Researcher: The target is a TfoX N-terminal domain-containing protein from an unclassified Rhodococcus, possibly just one domain of it: MAYDELLADRVRDILTDQESLREHKMFGGLAFLVRDKMVVCVGTGSRALLVRVDGVREPEYLQREGAHHAVMGRDRSMGEGWITVDADALANDTALEFWVAAALAYNASRAG

The starting binder is a nanobody, numbered sequentially along its chain: EVQLVESGGGLVQAGGSLRLSCVASGITIKNDFMAWYRQPPGNERDWVATIFRDMTYYADSVKGRFTVSRDNAKNTLYLQMNSLEPEDTATYYCWDLDNYIWGQGTLVTVSS

A model of the two together, with the target as the first chain:
Amino acid sequence: MAYDELLADRVRDILTDQESLREHKMFGGLAFLVRDKMVVCVGTGSRALLVRVDGVREPEYLQREGAHHAVMGRDRSMGEGWITVDADALANDTALEFWVAAALAYNASRAG
Amino acid sequence: EVQLVESGGGLVQAGGSLRLSCVASGITIKNDFMAWYRQPPGNERDWVATIFRDMTYYADSVKGRFTVSRDNAKNTLYLQMNSLEPEDTATYYCWDLDNYIWGQGTLVTVSS
């Protein structure tokens, strides 16, 4: 079973100007890394995008449509700073760009 | 210095078992997002298994045969490989996502 290839293409297009972009398969999905740290992972089904964000801002992010605390399996929380976004909340390019930007902001804060 | 060092590879007959170890130094891996990858001869690295806290996830090709685990007291990640097949022949790598560090690899050769 493959990850959502169309969503992965959209994410790749947004990240095209990042200097150290890497892609790694994991969880049955495709993780995108900038400067050797994961920013997002494109998955399958309704939990379309896993986003790594600043845990301090997580309560704010969770107010957005389709955003949830990330879980593994049915109920095991991944902890602070891990959010999943529903596929139908990402149909709009502006929404996808928001989440990728949030991940990049956290990624930049971890660079130094 | 942060290091991951794999060991436990070797030659084993098909149907046999091996346990790989990945010892971490310079960091504590207790809650880190960690994975095993493998690189078959002449091929790219493939994802094998992931552990985050006590949650585990496996590639379909190894599910039911391989088990990833972590011993926090020894700061060590393990991969138990059972029912080995010639197709499992590869150099196995340990990876820490949180610190983005790879081990040097340990070779597993499965003879028919």

How does it sit?

Modeller: All the structures and binding changes here come from computation, not measurement. The binder's Phe33 in CDR1 and framework Trp47 rest on the target's Met26 and Phe27, while framework Tyr37 hydrogen-bonds to the target's Lys25 backbone. CDR2 covers the target loop carrying Met72, Arg76 and Met78. CDR3 lies against strand residues, including the target's Arg22, Leu33, Met38 and Arg52.

Researcher: The first trial makes F52W and D54Y in CDR2 and Y100V in CDR3. Phe52 touches the target's Met72 and Met78, Asp54 pairs with its Arg76, and Tyr100 lies against its Arg22, Leu33 and Asp36. Does predicted binding improve over the start, our baseline?

Modeller: No, it declines, and no reliable pose emerges. Losing a salt bridge or shrinking Tyr100 could each contribute.

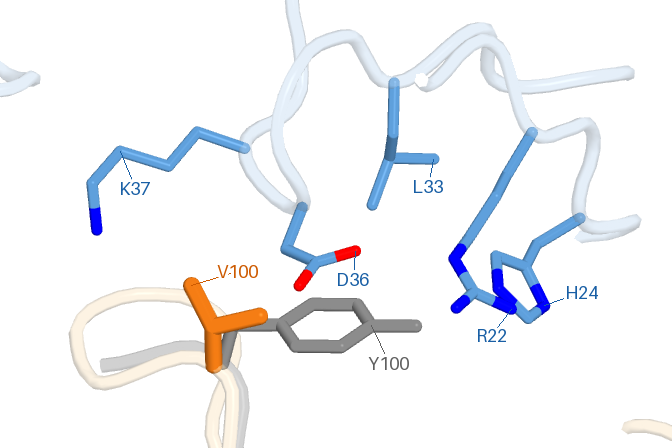
Y100V on the earlier pose near target Arg22, Leu33 and Asp36, with the old side chain gray, the new one orange and target residues blue. Only one of the repeated predictions is pictured each time, with dashes for its possible hydrogen bonds; some don't hold up in repeat predictions, and the text doesn't count them.

Researcher: Suppose we introduce Y57G and Y100D. Tyr57, in CDR2, rests on the target's Phe27 and Met72, and Tyr100 sits as before. What happens?

Modeller: Binding would probably weaken, and the placement is uncertain. Two rings disappear together, and the new aspartate might be repelled by the target's Asp36.

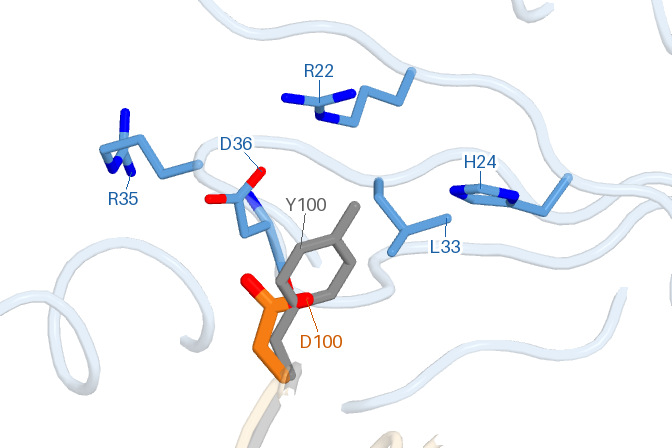
Y100D on the earlier pose, with target Arg22, Leu33 and Asp36.

Researcher: In CDR3, Leu97 touches the target's Met26 and Met38, and Asp98 pairs with its Arg52. If I order L97V with D98M, should I expect better or worse?

Modeller: Worse; predicted binding drops, with no dependable pose. Valine has less reach, and methionine cannot offset the arginine's charge. Either may matter.

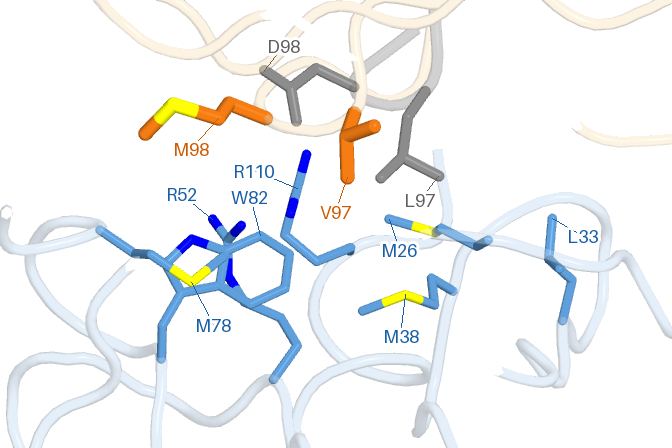
L97V and D98M, with target Met26, Met38 and Arg52.

Researcher: Do T50L, D54G and M55L, all in CDR2, improve on the baseline? Thr50 touches the target's Phe27, Asp54 its Arg76, and Met55 its Met72 and Arg76.

Modeller: No, computed binding declines, and the binder finds no settled position. Glycine gives up the salt bridge and the leucines may fit poorly, but their effects can't be separated.

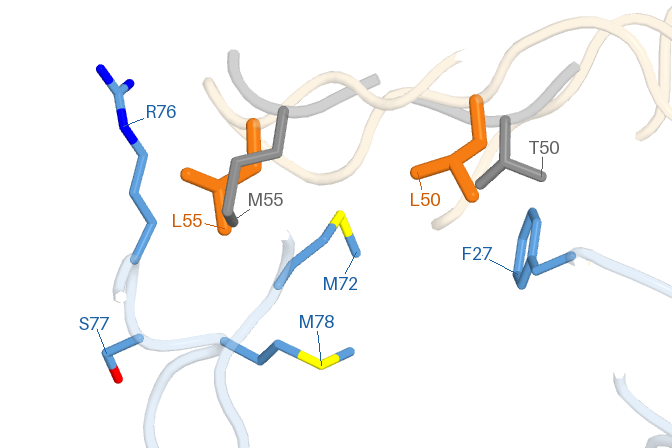
T50L and M55L, with target Phe27, Met72 and Arg76.

Researcher: What would F33L, D54E and L97E do? Phe33 contacts the target's Met26, Phe27, Met78 and Trp82. Asp54 pairs with its Arg76, and Leu97 meets its Met26 and Met38.

Modeller: Binding would likely improve greatly, making this the baseline. Glu97 forms salt bridges with the target's Arg52 and helical Arg110, rests against its Lys37 and hydrogen-bonds to its Met38 backbone. Asp98 loses its own bridge to Arg52. The binder's Leu33 keeps the old contacts except Met78, and Glu54 only grazes Arg76. Binder Trp47 also gains the target's Gly28, and Tyr100 a hydrogen bond to its His24. An acid in that basic patch is a plausible explanation, though three replacements share the result.

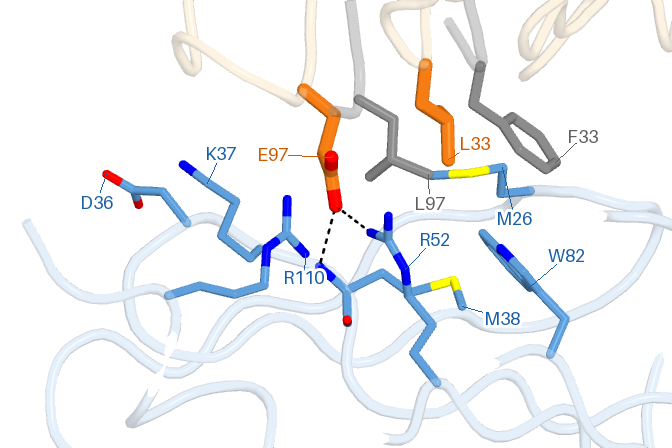
L97E and F33L, with target Met26, Met38, Arg52, Trp82 and Arg110.

Researcher: I'm considering T50N, R53Y and Y57V in CDR2. Thr50 touches the target's Phe27, Arg53 brushes its Gly79, and Tyr57 covers its Phe27, Met72 and Met78. Better or worse?

Modeller: Much worse in the prediction, with no trustworthy pose. A more polar asparagine may suit Phe27 badly, but the cause is unresolved.

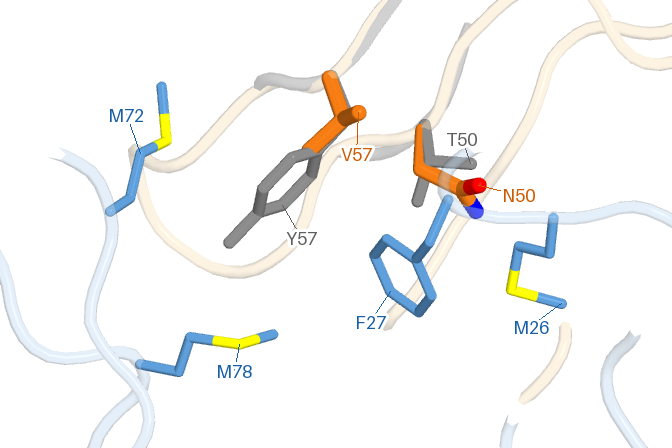
Y57V and T50N on the earlier pose, with target Phe27, Met72 and Met78.

Researcher: Do R53S, W95L and Y100W improve binding? Arg53 is peripheral, and Trp95 in CDR3 sits on the target's His24, Met26 and Leu33. Tyr100 now hydrogen-bonds to its Arg22 and His24.

Modeller: No, predicted binding declines sharply, and the pose is unreliable. Leucine offers less surface than Trp95, and tryptophan lacks Tyr100's hydroxyl, so this shared patch may suffer twice.

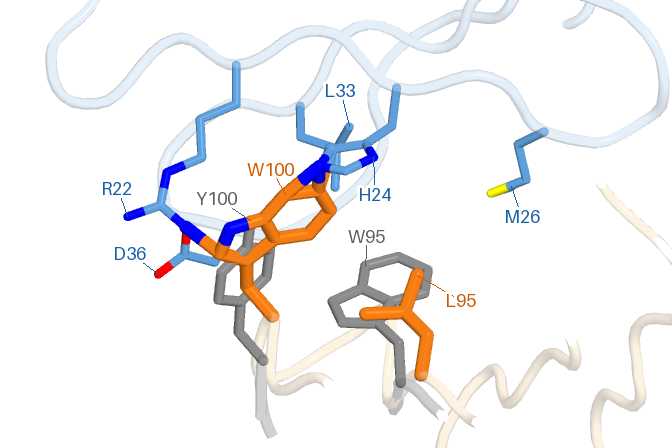
Y100W and W95L, with target Arg22, His24, Met26 and Leu33.

Researcher: Suppose Y57S comes alone, replacing the ring that lies on the target's Phe27, Met72 and Met78.

Modeller: Binding would likely improve, and this becomes the baseline. Ser57 just skims Phe27. Lost contacts don't explain a gain; perhaps the ring crowds its neighbours.

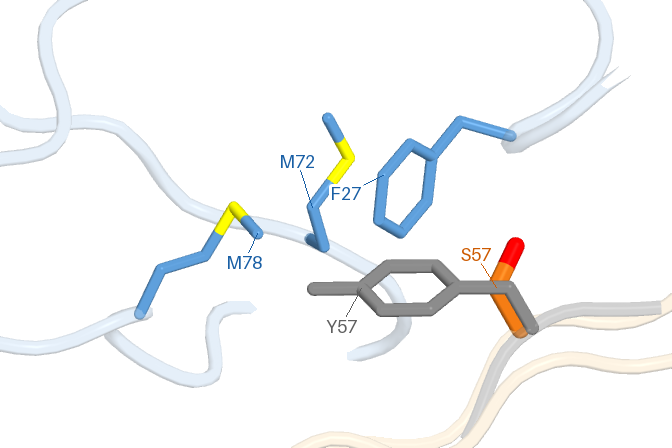
Y57S, with target Phe27, Met72 and Met78.

Researcher: Would W95Y, D98R and Y100I be a better or worse order? Trp95 and Tyr100 flank the target's His24, and Asp98 makes a backbone hydrogen bond with its Lys37.

Modeller: Far worse, as modelled, with no convincing pose. Both aromatic contacts change, and arginine brings positive charge toward an already basic patch. Any of these could hurt.

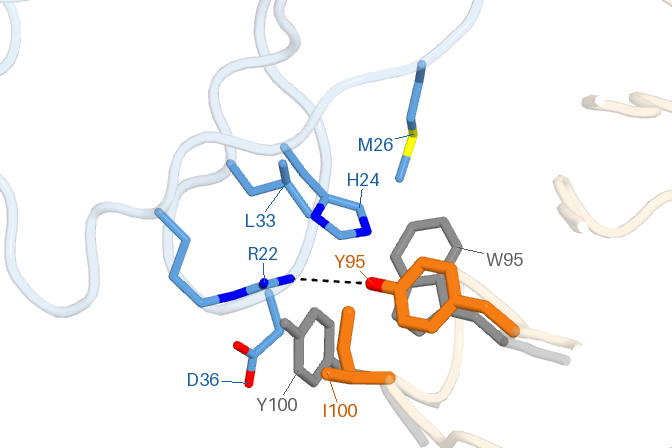
Y100I and W95Y, with target Arg22, His24, Met26 and Leu33.

Researcher: Do E97L and Y100L beat the baseline? Glu97 bridges the target's Arg52 and Arg110, and Tyr100 bonds to its Arg22 and His24.

Modeller: No, computed binding falls steeply, leaving the placement uncertain. Leucine side chains can make neither salt bridges nor hydrogen bonds, which probably costs both sites.

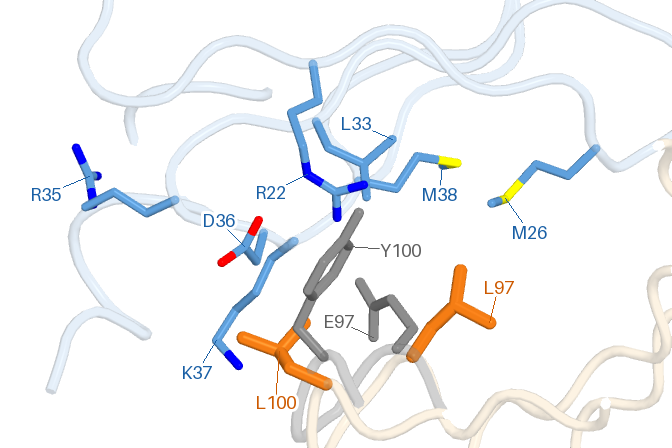
Y100L and E97L, with target Arg22, Leu33, Lys37 and Met38.

Researcher: What about Y100F alone? The tyrosine has those two hydrogen bonds and also leans on the target's Leu33 and Asp36.

Modeller: Binding would probably weaken greatly, and no pose is dependable. Only the hydroxyl is removed, which suggests that its hydrogen bonds matter and a ring alone is insufficient.

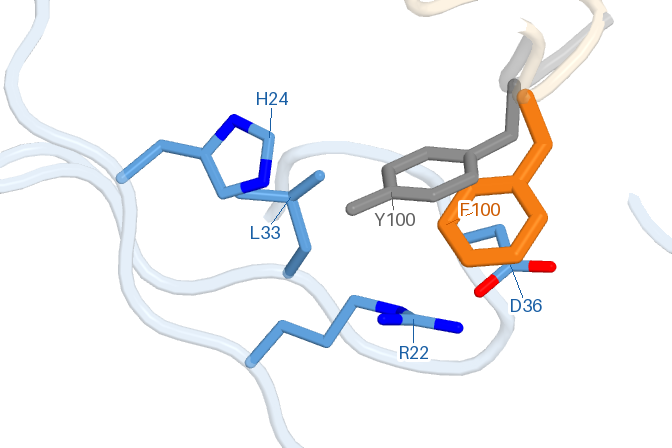
Y100F on the earlier pose, with target Arg22, His24, Leu33 and Asp36.

Researcher: I'm weighing E54L with Y100W. Glu54 has a backbone hydrogen bond with the target's Arg76, and Tyr100 bonds to its Arg22 and His24. Better or worse?

Modeller: Predicted binding is much worse. Leu54 retains the backbone bond. Trp100 touches the same four target residues as tyrosine but loses both hydrogen bonds, consistent with the hydroxyl mattering. Binder Asp46 also loses a salt bridge to the target's Lys25, and Trp95 loses contact with its His24, so the blame isn't isolated.

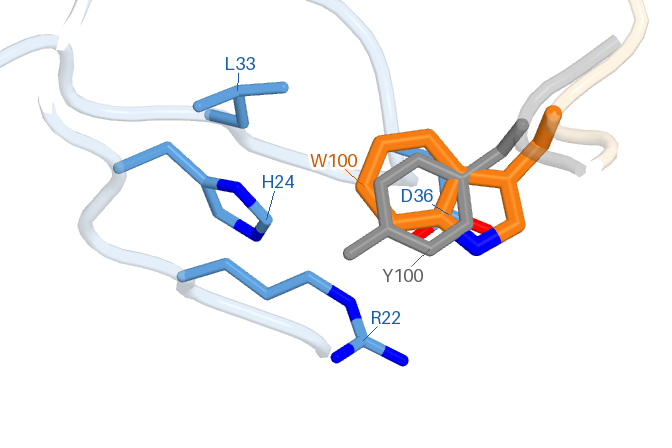
Y100W, with target Arg22, His24, Leu33 and Asp36.

Researcher: Is binding improved by E54I and S57A? Glu54 has that bond with the target's Arg76, and Ser57 lightly touches its Phe27.

Modeller: No, it is predicted to decline greatly, and the binder shifts. Ile54 loses the bond and grazes the target's Met72, while Ala57 meets its Met26. Binder Tyr37 and Asp46 both release the target's Lys25. New contacts, including a bridge from binder Glu44 to target Arg22, apparently don't compensate.

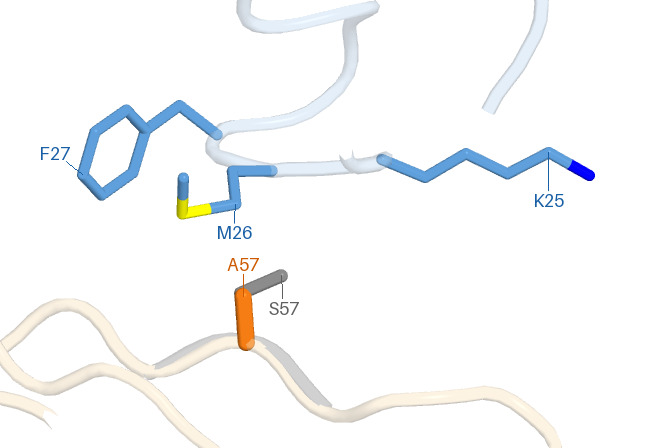
S57A, with the old binder laid onto the new pose beside target Lys25, Met26 and Phe27.

Researcher: Suppose we make M55I and D98E. Met55 lies against the target's Met72, Arg76 and Met78, and Asp98 has its backbone bond with the target's Lys37.

Modeller: Binding would likely improve, so both enter the baseline. Ile55 keeps the same partners. Glu98 keeps the backbone bond and adds a salt bridge to the target's Arg110, although the binder's Leu33 loosens from the target's Met26 and Trp82. Glutamate's extra reach may be the reason, but isoleucine could contribute too.

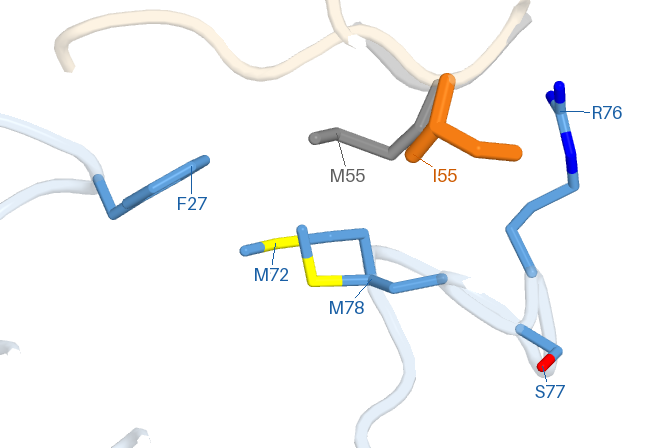
M55I, with target Met72, Arg76 and Met78.

Researcher: Should I expect better or worse from T50I, F52Y and Y100R? Thr50 touches the target's Phe27, Phe52 now meets its Trp82, and Tyr100 bonds to its Arg22 and His24.

Modeller: Far worse; computed binding drops without a reliable pose. Arginine could be repelled by Arg22, and the two larger CDR2 side chains may also interfere.

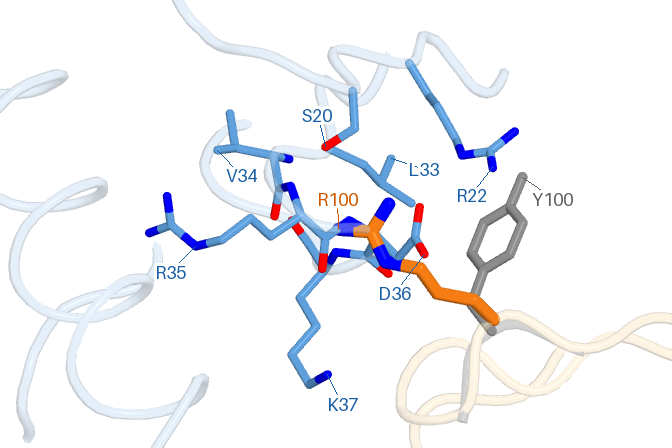
Y100R on the earlier pose, with target Arg22, Leu33 and Asp36.

Researcher: Does R53H improve on the baseline? Arg53 currently has no lasting contact with the target.

Modeller: No, predicted binding is on a par, so arginine stays. Histidine makes no stable contact either, which probably explains the indifference.

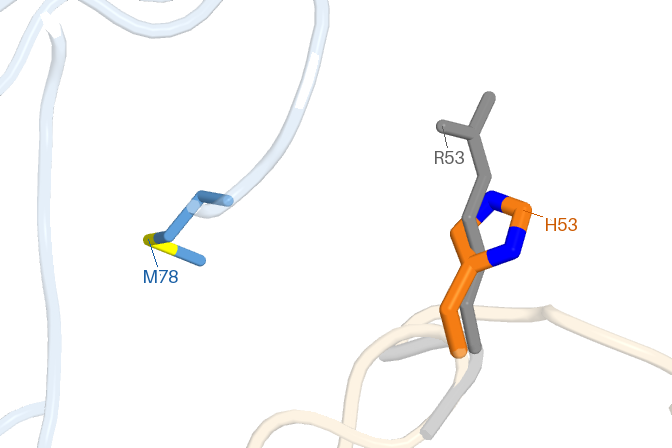
R53H, with target Met78.

Researcher: What would L33N, E54D and I55M do? The binder's Leu33 grazes the target's Met26, Phe27, Arg52 and Trp82. Glu54 bonds to its Arg76, and Ile55 touches its Met72, Arg76 and Met78.

Modeller: Binding would probably weaken greatly, with no settled pose. Two replacements restore starting residues, and the third puts a polar amide by a largely nonpolar surface. That amide is a suspect, though it isn't tested alone.

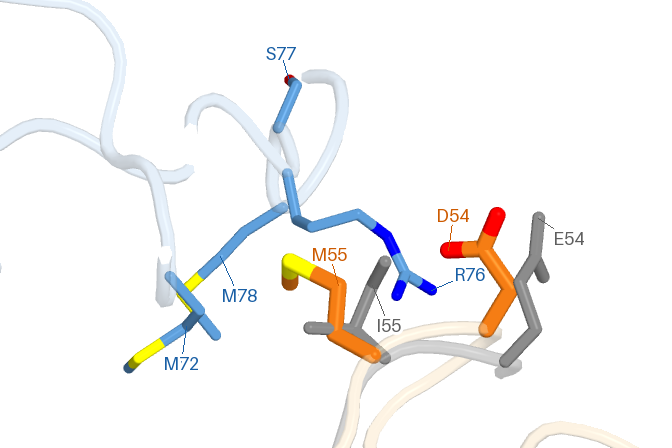
I55M and E54D on the earlier pose, with target Met72, Arg76 and Met78.

Researcher: I'm considering T50Y by itself, where threonine rests on the target's Phe27. Better or worse?

Modeller: Much worse, by prediction, and the placement is unreliable. There may be too little room for a ring. Leucine, asparagine and isoleucine are also larger than threonine and appear only in losing combinations.

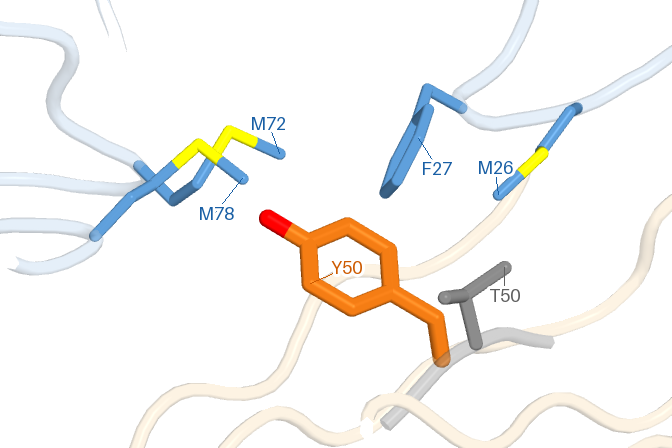
T50Y, with target Met26, Phe27, Met72 and Met78.

Researcher: Does Y100G improve binding? It removes the side chain lying against the target's Arg22, His24, Leu33 and Asp36.

Modeller: No, modelled binding declines sharply. Gly100 merely brushes Asp36, and binder Trp95 loses the target's His24. The binder's Leu33 gains contact with the target's Phe27, but that seems a poor exchange for the ring and its hydrogen bonds.

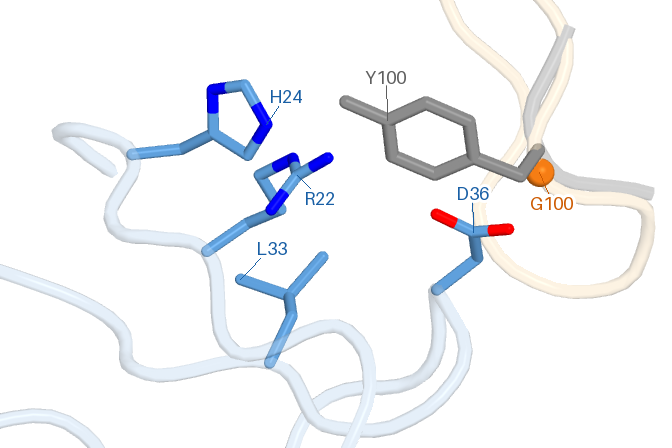
Y100G, with target Arg22, His24, Leu33 and Asp36.

Researcher: Which design comes out best overall?

Modeller: The one carrying F33L, D54E, M55I, Y57S, L97E and D98E. It is predicted to bind far better than the start, with a confidently modelled interface: EVQLVESGGGLVQAGGSLRLSCVASGITIKNDLMAWYRQPPGNERDWVATIFREITSYADSVKGRFTVSRDNAKNTLYLQMNSLEPEDTATYYCWDEENYIWGQGTLVTVSS

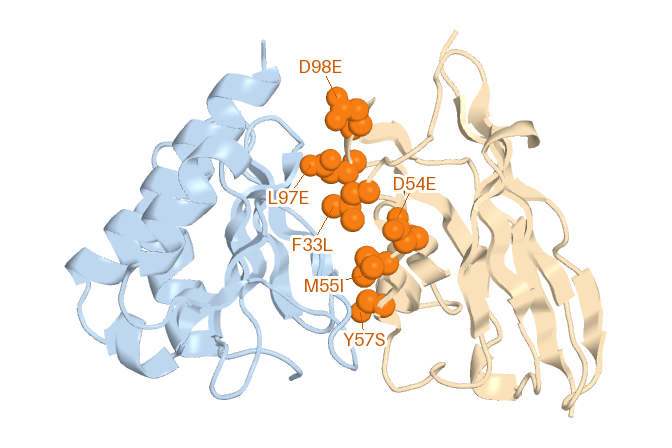
The final complex, with the target pale blue, the binder pale orange and side chains that differ from the start as orange spheres.

Researcher: What does this target want from a binder?

Modeller: The predictions favor tyrosine at binder position 100, with its hydroxyl available to the target's Arg22 and His24, and Trp95 alongside on the target's Met26 and Leu33. They favor glutamates at 97 and 98, facing the target's Arg52 and Arg110, though that evidence comes from combined replacements.

In CDR2 they favor compact Thr50 against the target's Phe27, small Ser57 nearby, and nonpolar Ile55 on its Met72 and Met78. Glu54 makes a backbone bond with the target's Arg76, while position 53 tolerates histidine. The framework contributes too: Tyr37 and Asp46 hold the target's Lys25, and Trp47 covers its residues 25 to 28.

The clearest things to avoid are losing Tyr100, even just its hydroxyl, and putting a bulky ring at 50. Less certainly, the predictions discourage removing the acids at 97 and 98, shrinking Trp95, making 33 polar or making 54 hydrophobic.